# A minibinder against a Chloroflexota hydrogenase maturation protease

The surface that this binder covers on its target, a hydrogenase maturation protease from Chloroflexota, is built mostly from loops, with a helix and a strand contributing at one side. It presents aliphatic and aromatic side chains, exposed backbone groups and several acidic residues. Every structure and binding outcome described here is a computed prediction, and none is measured in an experiment.

Target sequence: MKTIVIGLGNPILGDDGVGWQIARQVQQRSEFPSDIDVDYLSVGGISLMERLIGYDRAILIDSFVTNKNPVGTLFCFSLDELPNRALGHIFSAHDTTLQNALKVGQELGAQLPKEITVVAVESQEVYDFSEQLTPAVAAAVPTAVQAIIDLLGG

Starting binder sequence: SWWKKNMSRRQKWELLEQMEERHQRRVAHLLENDPDFDEESLRRLEEVYERDYRKVKEFLFSDDDQ

Here is the predicted structure of the unmutated complex.
Amino acid sequence: MKTIVIGLGNPILGDDGVGWQIARQVQQRSEFPSDIDVDYLSVGGISLMERLIGYDRAILIDSFVTNKNPVGTLFCFSLDELPNRALGHIFSAHDTTLQNALKVGQELGAQLPKEITVVAVESQEVYDFSEQLTPAVAAAVPTAVQAIIDLLGG
Amino acid sequence: SWWKKNMSRRQKWELLEQMEERHQRRVAHLLENDPDFDEESLRRLEEVYERDYRKVKEFLFSDDDQ
Repeated sequence: MKTIVIGLGNPILGDDGVGWQIARQVQQRSEFPSDIDVDYLSVGGISLMERLIGYDRAILIDSFVTNKNPVGTLFCFSLDELPNRALGHIFSAHDTTLQNALKVGQELGAQLPKEITVVAVESQEVYDFSEQLTPAVAAAVPTAVQAIIDLLGG
Repeated sequence: SWWKKNMSRRQKWELLEQMEERHQRRVAHLLENDPDFDEESLRRLEEVYERDYRKVKEFLFSDDDQ
């Protein structure tokens, strides 16, 4: 089984960087399997689908701004359970959704993961430049890291 | 910043583009929803944004290739 963990987002836009922070901390854990790849992306859609080619399993780590849950709420879903519309970086407003990109790639014969899990943190849009997470989102990071470690080895 | 060392030149440009897109959404939101957001407020906001954009760009591209 070939697995990739991808942090999604923008590390200079506050909570939008939480996926990168979580992926980094997962990669730094001593129990993190050495045969699992980690990458960091700021785009979704076709570019994200192309990065997934050749993997059996992917874990995508992102921020969501739904305004329907307390900031810092952790989500963990199969991609199949998410709506096929823009939500976080998994879906690009300037491109196609990841689900649509995967369909196209599969139809063209690309070997794509059959198991894609999304781990996301409810975040607030912050307009100023910042590398820092808001306190509520920062507080969710240890729990998210452990959830991913459990998915990978537990 | 740990993430800067691992970032390609293309990724640095992607981050700046997203920063600009977020700024444009902020301006659009204020124009539609804040009756006190006038032309002078917009001018001041654009000045702060342009200053911050330059600083971020300099930060992202200031290092030698390491």

The binder has 66 residues and meets the target through an N-terminal loop and two helices. The loop lies against target Trp20 and its neighbours, the first helix crosses the target loop from Asn10 to Leu13, and the second helix approaches target Phe129. Each trial alters the running best, which at first is the starting design.

## Trial 1: Phe59Trp

Binder Phe59, in the second helix, only grazes target Glu131. The bottom line on Phe59Trp is greatly improved predicted binding. The tryptophan rests against both Phe129 and Glu131 of the target, and binder Leu15 gains contact with target Ile12, although binder Trp3 lets go of Glu131. The larger indole probably spans a gap that the phenyl ring leaves open. The substitution is carried forward.

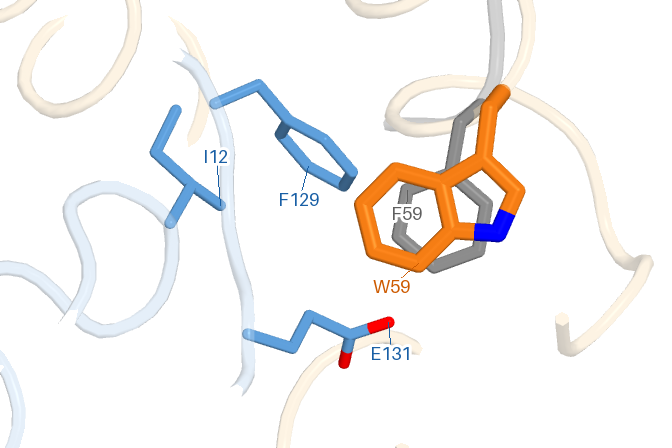
Phe59Trp, with the old side chain in gray, the new one in orange and target Ile12, Phe129 and Glu131 in blue. Each close-up shows one of several predicted models, with close polar atoms joined by dashes; the text goes by what most predictions agree on, which may be fewer bonds.

## Trial 2: Met7Ile and Leu15Val

Binder Met7, in the loop, touches target Trp20. Binder Leu15, in the first helix, lies against target Asn10, Pro11 and Ile12, and its backbone hydrogen bonds to Asn10. Met7Ile and Leu15Val, applied together, yield a binder predicted to be looser.

Ile7 still meets target Trp20, while Val15 keeps the backbone bond and trades packing against Asn10 for Trp20. Some hydrogen bonds appear elsewhere, but those to target Ser42 disappear, as does the salt bridge from binder Arg25 to target Glu125. Beta-branched side chains may seat the binder differently, though neither substitution can be blamed alone. Neither is kept.

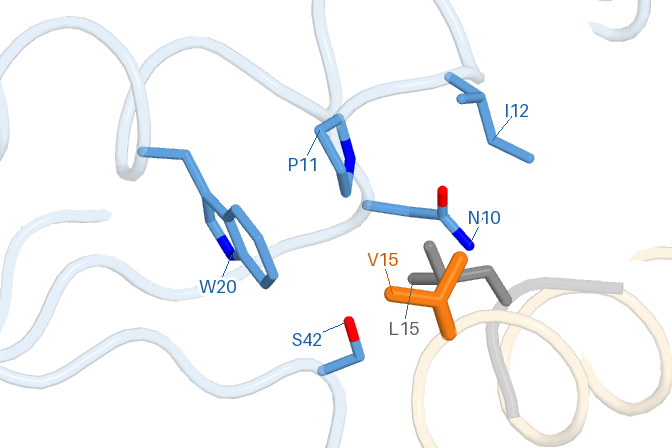
Leu15Val beside target Asn10, Pro11, Ile12, Trp20 and Ser42.

## Trial 3: Tyr49Phe

Tyr49Phe removes a hydroxyl from a residue of the binder's second helix that has no lasting contact with the target. Relative to the running best, predicted binding deteriorates. The phenylalanine makes no lasting contact either, and the only changes elsewhere are gains, so the contacts do not explain the result. Tyrosine stays.

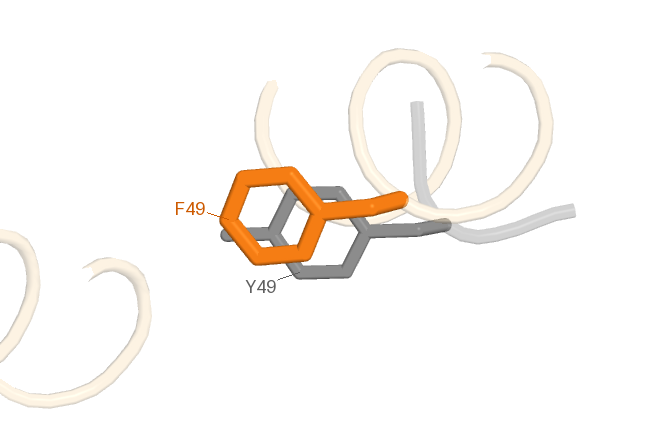
Tyr49Phe, with no target residue near enough to be drawn.

## Trial 4: Trp2Tyr

Trp2, in the binder's loop, lies against target Trp20, Arg24 and Tyr40. For Trp2Tyr, the bottom line is much poorer predicted binding. The tyrosine retains only Arg24. Binder Trp3 picks up target Arg24 and Tyr40 but leaves Ile12, and the hydrogen bonds to target Ser42 are lost. The smaller ring apparently cannot cover this patch, and the loop may rearrange at the expense of other contacts. Trp2 is retained.

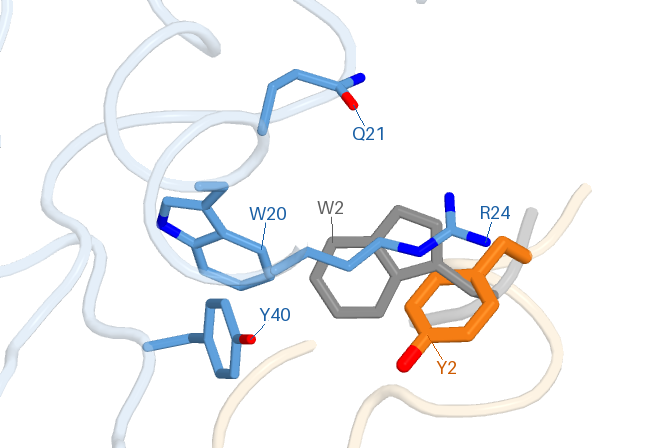
Trp2Tyr beside target Trp20, Gln21, Arg24 and Tyr40.

## Trial 5: Trp3Val

The next binder residue, Trp3, nestles against target Pro11, Ile12 and Trp20. Trp3Val, applied to this binder, is predicted to yield a far looser complex. Valine reaches only Pro11. A short branched side chain probably leaves exposed much of the nonpolar surface that the indole buries, and the substitution is dropped.

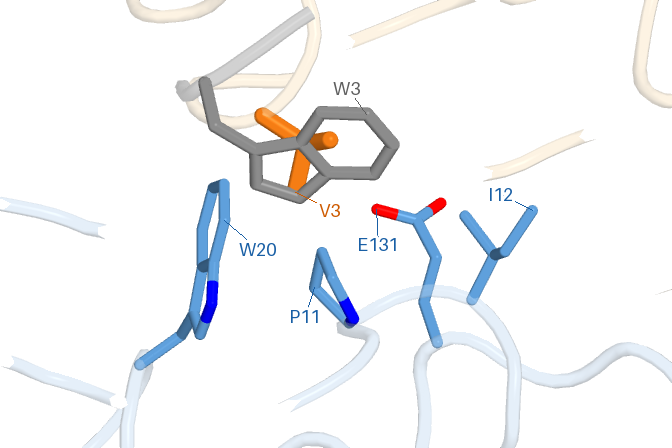
Trp3Val with target Pro11, Ile12, Trp20 and Glu131.

## Trial 6: Gln18Met

Binder Gln18, in the first helix, hydrogen bonds to target Asn10 and to the backbone of target Ser42. With Gln18Met, predicted binding deteriorates sharply relative to the running best. The variant cannot be placed reliably on the target, so its contacts are unknown. Methionine is similar in length but lacks the amide's donor and acceptor, which suggests that those hydrogen bonds help position the helix. Glutamine stays.

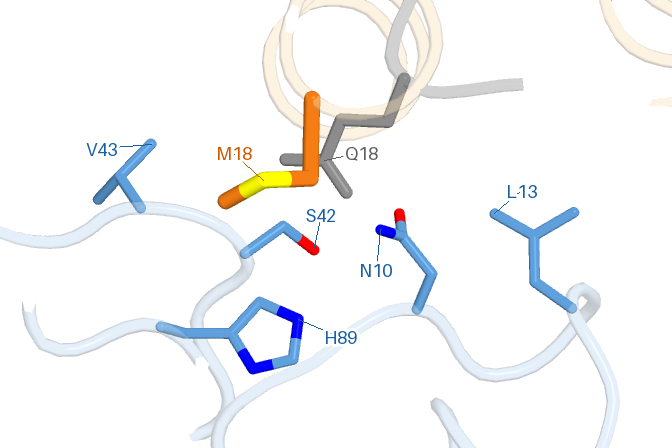
Gln18Met among target Asn10, Leu13, Ser42, Val43 and His89.

## Trial 7: Arg26Asn

In the running best, Arg26 of the binder's first helix lies along target Tyr127 and forms a salt bridge with target Asp128. The bottom line on Arg26Asn is much poorer computed binding. Asparagine still touches Tyr127 but makes no salt bridge. The reach and positive charge of arginine probably both suit this acidic loop, and it is retained.

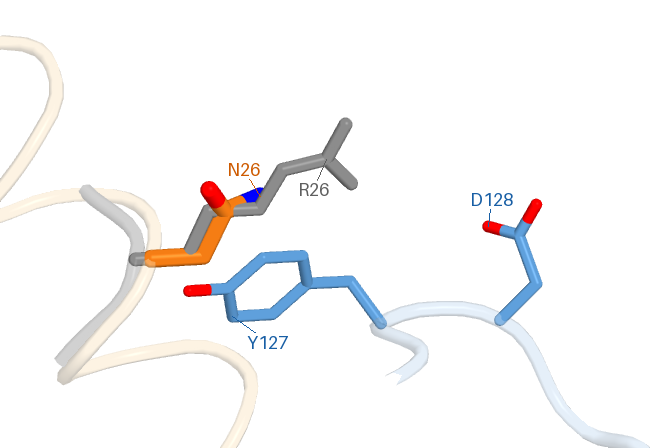
Arg26Asn next to target Tyr127 and Asp128.

## Trial 8: Glu14Phe

Binder Glu14, in the first helix, hydrogen bonds to target Ser42. Applying Glu14Phe yields a binder that is modelled as looser. The ring leans on target Val43, and the hydrogen bond is gone. A bulky nonpolar ring may be poorly suited to this site, with too little packing to make up for it. The substitution is not kept.

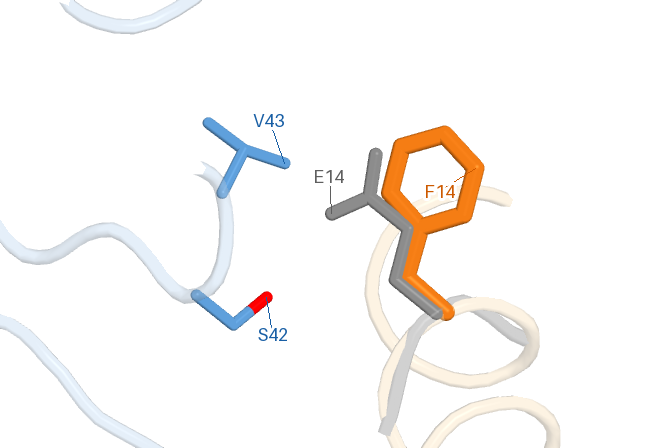
Glu14Phe beside target Ser42 and Val43.

## Trial 9: Ser1Arg and Arg25Lys

Ser1, at the binder's N-terminus, hydrogen bonds to target Glu131, and Arg25 in its first helix pairs with target Glu125. With Ser1Arg and Arg25Lys together, predicted binding persists essentially unchanged. Arg1 lies against Glu131 and forms a salt bridge with it, while Lys25 preserves the bridge to Glu125. Both acids keep a partner, which may explain the tie, although opposing effects could also cancel. The running best stands.

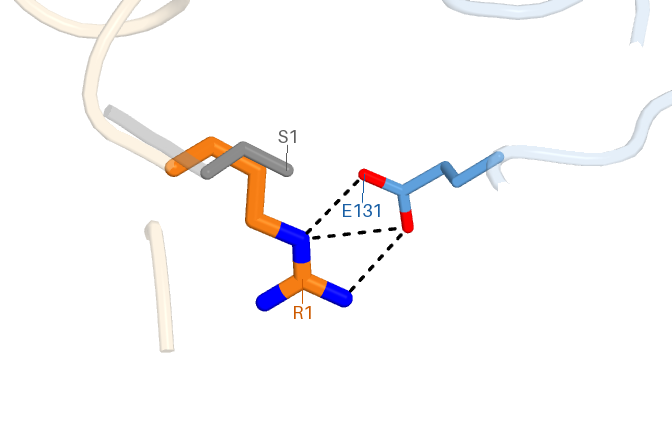
Ser1Arg next to target Glu131.

## Trial 10: Leu15Arg

Binder Leu15 sits against target Asn10, Pro11 and Ile12, with its backbone bonded to Asn10. For Leu15Arg, the prediction comes down to far poorer binding. No dependable arrangement of the complex emerges. A plausible reason is that a long, charged side chain cannot be accommodated in this close, largely nonpolar site. Leucine stays.

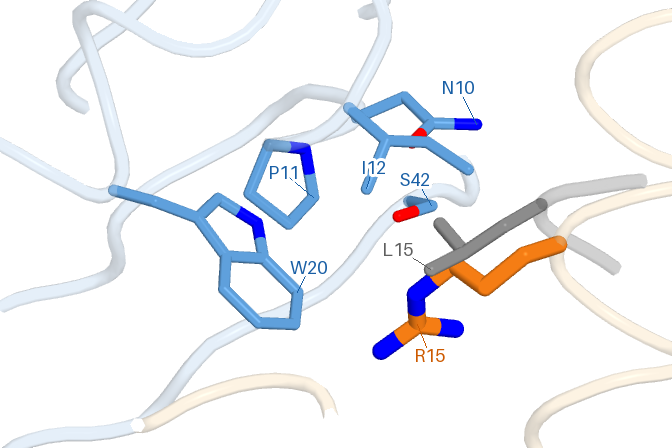
Leu15Arg among target Asn10, Pro11, Ile12, Trp20 and Ser42.

## Trial 11: Leu15Gly

Leu15Gly removes the same binder side chain from its place against target Asn10, Pro11 and Ile12. Applied to the running best, it yields a binder expected to be far looser. Glycine merely brushes Asn10 and Ile12, and new contacts from binder Trp3, Met7 and Gln11 do not appear to compensate. The likely costs are lost packing and a more flexible helix. The substitution is discarded.

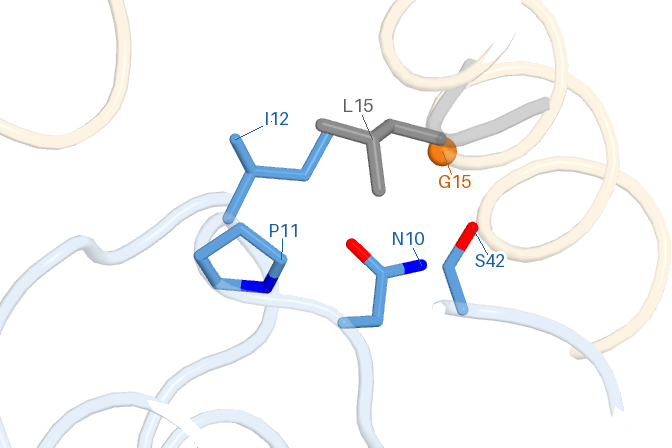
Leu15Gly with target Asn10, Pro11, Ile12 and Ser42.

## Trial 12: Arg26Gln and Trp59Phe

Binder Arg26 engages target Tyr127 and Asp128, while binder Trp59 covers target Phe129 and Glu131. The bottom line on Arg26Gln with Trp59Phe is much poorer predicted binding. Gln26 finds no lasting partner, Phe59 only skims target Ile12 and Glu131, and the hydrogen bonds to target Ser42 are lost. The pair reverses the substitution of trial 1 and, as in trial 7, removes the arginine. Both changes probably contribute, in unknown shares, and neither is kept.

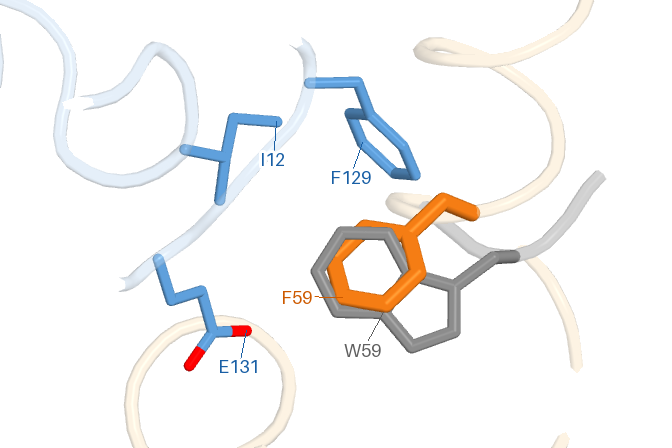
Trp59Phe beside target Ile12, Phe129 and Glu131.

## Trial 13: Val56Trp

Binder Val56, in the second helix, touches target Phe129. Val56Trp, applied to this binder, yields a tighter predicted complex. The indole keeps Phe129 and extends to target Ile12, Ser130 and Glu131. Among the adjustments elsewhere, binder Trp3 regains its hydrogen bond to Glu131, binder Leu15 loses Ile12, and binder Arg22 gives up its salt bridge with target Asp16.

The broad ring, a helical turn from binder Trp59, probably fills space between two target loops well enough to outweigh those losses. The running best now carries Val56Trp and Phe59Trp.

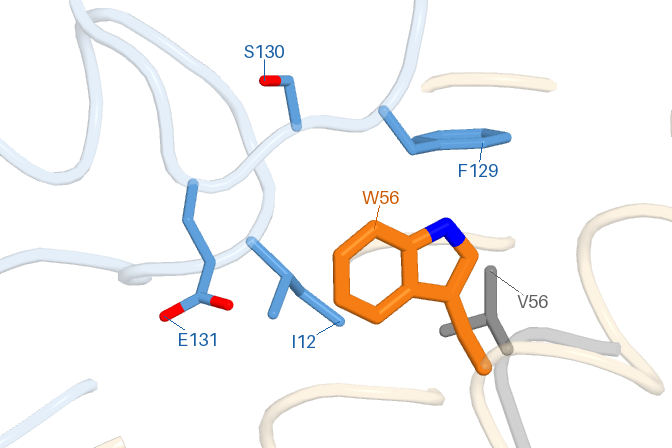
Val56Trp among target Ile12, Phe129, Ser130 and Glu131.

## Trial 14: Glu14Gln

Binder Glu14 now touches target Val43 as well as hydrogen bonding to target Ser42. Glu14Gln keeps the shape and removes the charge. Relative to the running best, computed binding remains about the same. Glutamine makes only glancing contact with either residue, which suggests that the glutamate's hydrogen bond adds little and that its loss alone is unlikely to explain trial 8. Glutamate stays.

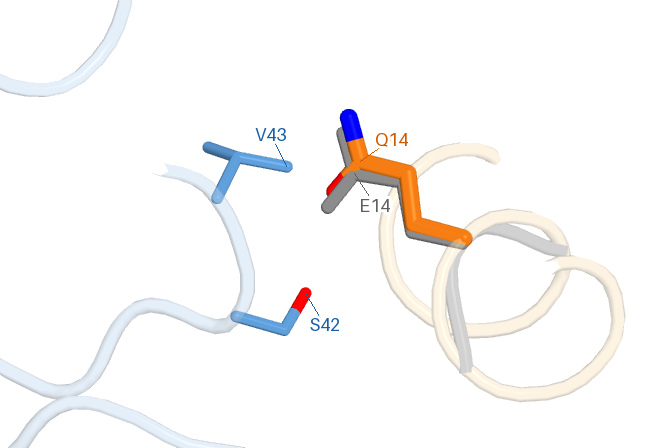
Glu14Gln next to target Ser42 and Val43.

## Trial 15: Met7Leu and Met19Ala

Met7 in the binder's loop touches target Trp20, and Met19 in its first helix lies against target Leu13 and Phe129. The bottom line on Met7Leu with Met19Ala is improved predicted binding.

Both new residues keep those partners. Binder Leu15 recovers target Ile12 and binder Tyr53 reaches target Phe129, while the hydrogen bond from binder Trp3 to target Glu131 lapses. Alanine may let the helices settle closer, and leucine may give up less freedom on binding than methionine, but the trial cannot separate the two. Both substitutions are carried forward.

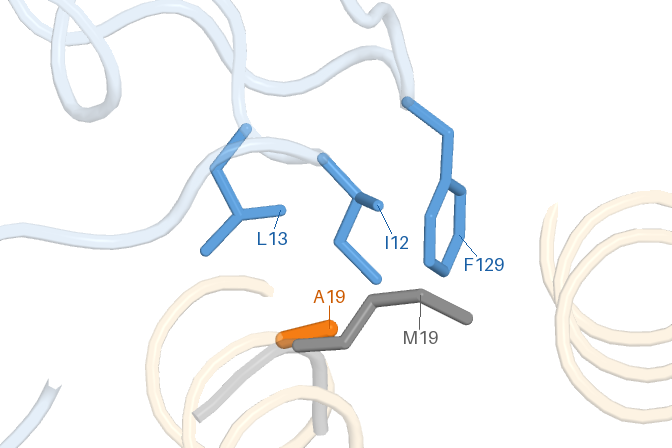
Met19Ala beside target Ile12, Leu13 and Phe129.

## Trial 16: Arg22Trp

Binder Arg22, in the first helix, hydrogen bonds to the target backbone at Leu13, Val126 and Asp128, and lies against target Leu13, Glu125 and Tyr127. Arg22Trp yields a binder predicted to be roughly equivalent to the running best. The tryptophan lacks those hydrogen bonds but contacts target Leu13, Asp16, Glu125 and Val126, and binder Arg26 regains a salt bridge with target Asp128. The gains seem to offset the losses, and the substitution is not adopted.

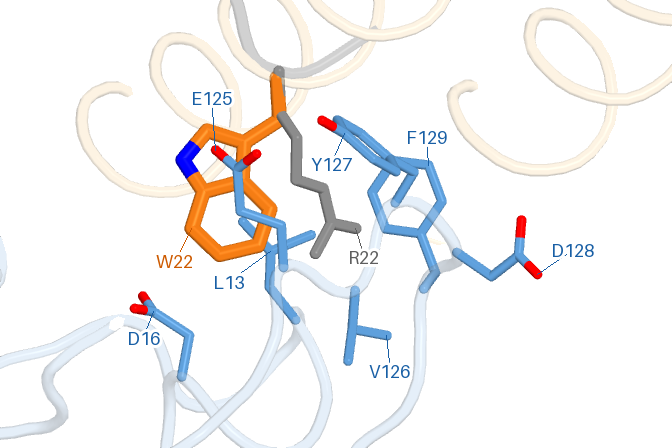
Arg22Trp with target Leu13, Asp16 and the stretch from Glu125 to Phe129.

## Trial 17: Glu21Tyr

Binder Glu21, in the first helix, has only marginal contact with target His94 in the running best. With Glu21Tyr, predicted binding persists at about the same level. The ring settles against His94, while hydrogen bonds are lost between binder Glu14 and target Ser42 and between binder Arg22 and target Leu13. The new contact may be worth little, or these changes may balance. Glu21 remains.

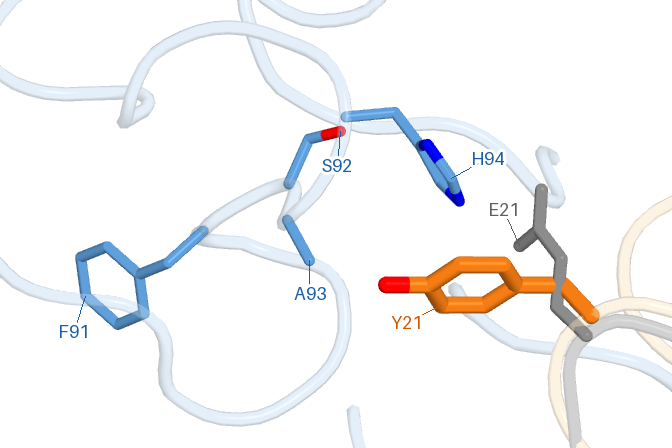
Glu21Tyr near target Phe91, Ser92, Ala93 and His94.

## Trial 18: Glu14Arg

Glu14Arg reverses the charge of the binder residue that bonds to target Ser42 and touches target Val43. The bottom line is that predicted binding is essentially unaffected. Arginine scarcely meets either residue. Since glutamate, glutamine and arginine fare alike, the position seems to accept flexible polar side chains regardless of charge. The running best is unchanged.

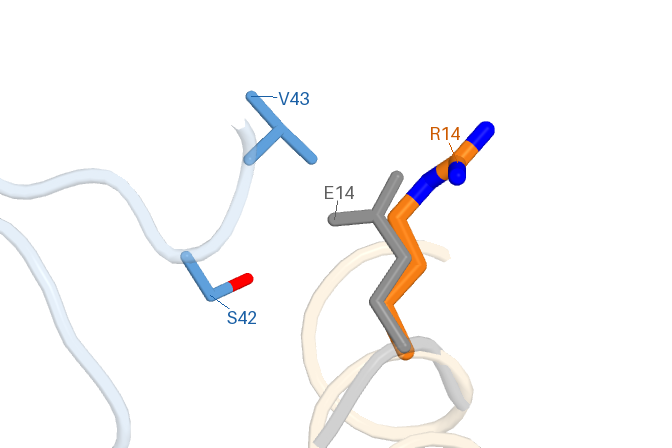
Glu14Arg beside target Ser42 and Val43.

## The resulting design

The best design overall is that of trial 15, which carries Met7Leu, Met19Ala, Val56Trp and Phe59Trp. Its predicted binding is far better than that of the starting design, and its interface is modelled with confidence.

Final binder sequence: SWWKKNLSRRQKWELLEQAEERHQRRVAHLLENDPDFDEESLRRLEEVYERDYRKWKEWLFSDDDQ

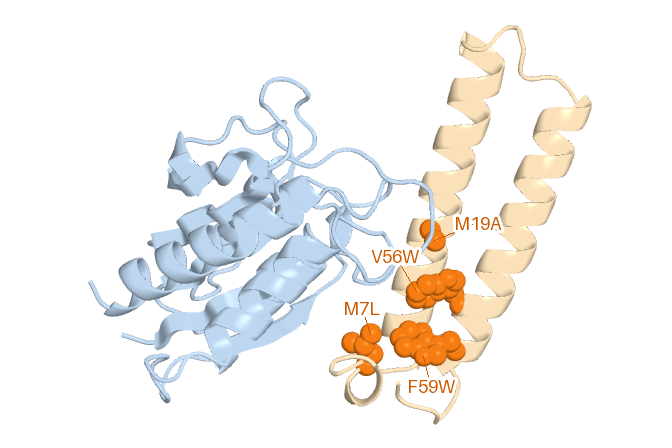
The whole final complex, with the target in pale blue, the binder in pale orange and the side chains that differ from the start as orange spheres.

## What this target wants from a binder

The predictions favor broad aromatic cover on two patches. Tryptophans at binder positions 2 and 3 together cover target Pro11, Ile12, Trp20, Arg24 and Tyr40. Tryptophans at positions 56 and 59 cover the target loop from Phe129 to Glu131, and each improves predicted binding as a single substitution.

Along the binder's first helix, the predictions favor leucine at 15 for close nonpolar packing, glutamine at 18 for hydrogen bonds to target Asn10 and Ser42, and arginine at 26 beside target Tyr127 and Asp128. Leucine at 7 and alanine at 19 are favored as a pair. Tyrosine is preferred to phenylalanine at 49 for reasons that remain unclear, although it touches target Phe129 in the final design.

There is more latitude at binder positions 14, 21 and 22, and at 1 and 25, which are tested only together. By these predictions, the changes to avoid are smaller side chains in place of the interface tryptophans, arginine or glycine at 15, methionine in place of the amide at 18, a shorter neutral residue at 26, and phenylalanine at 14.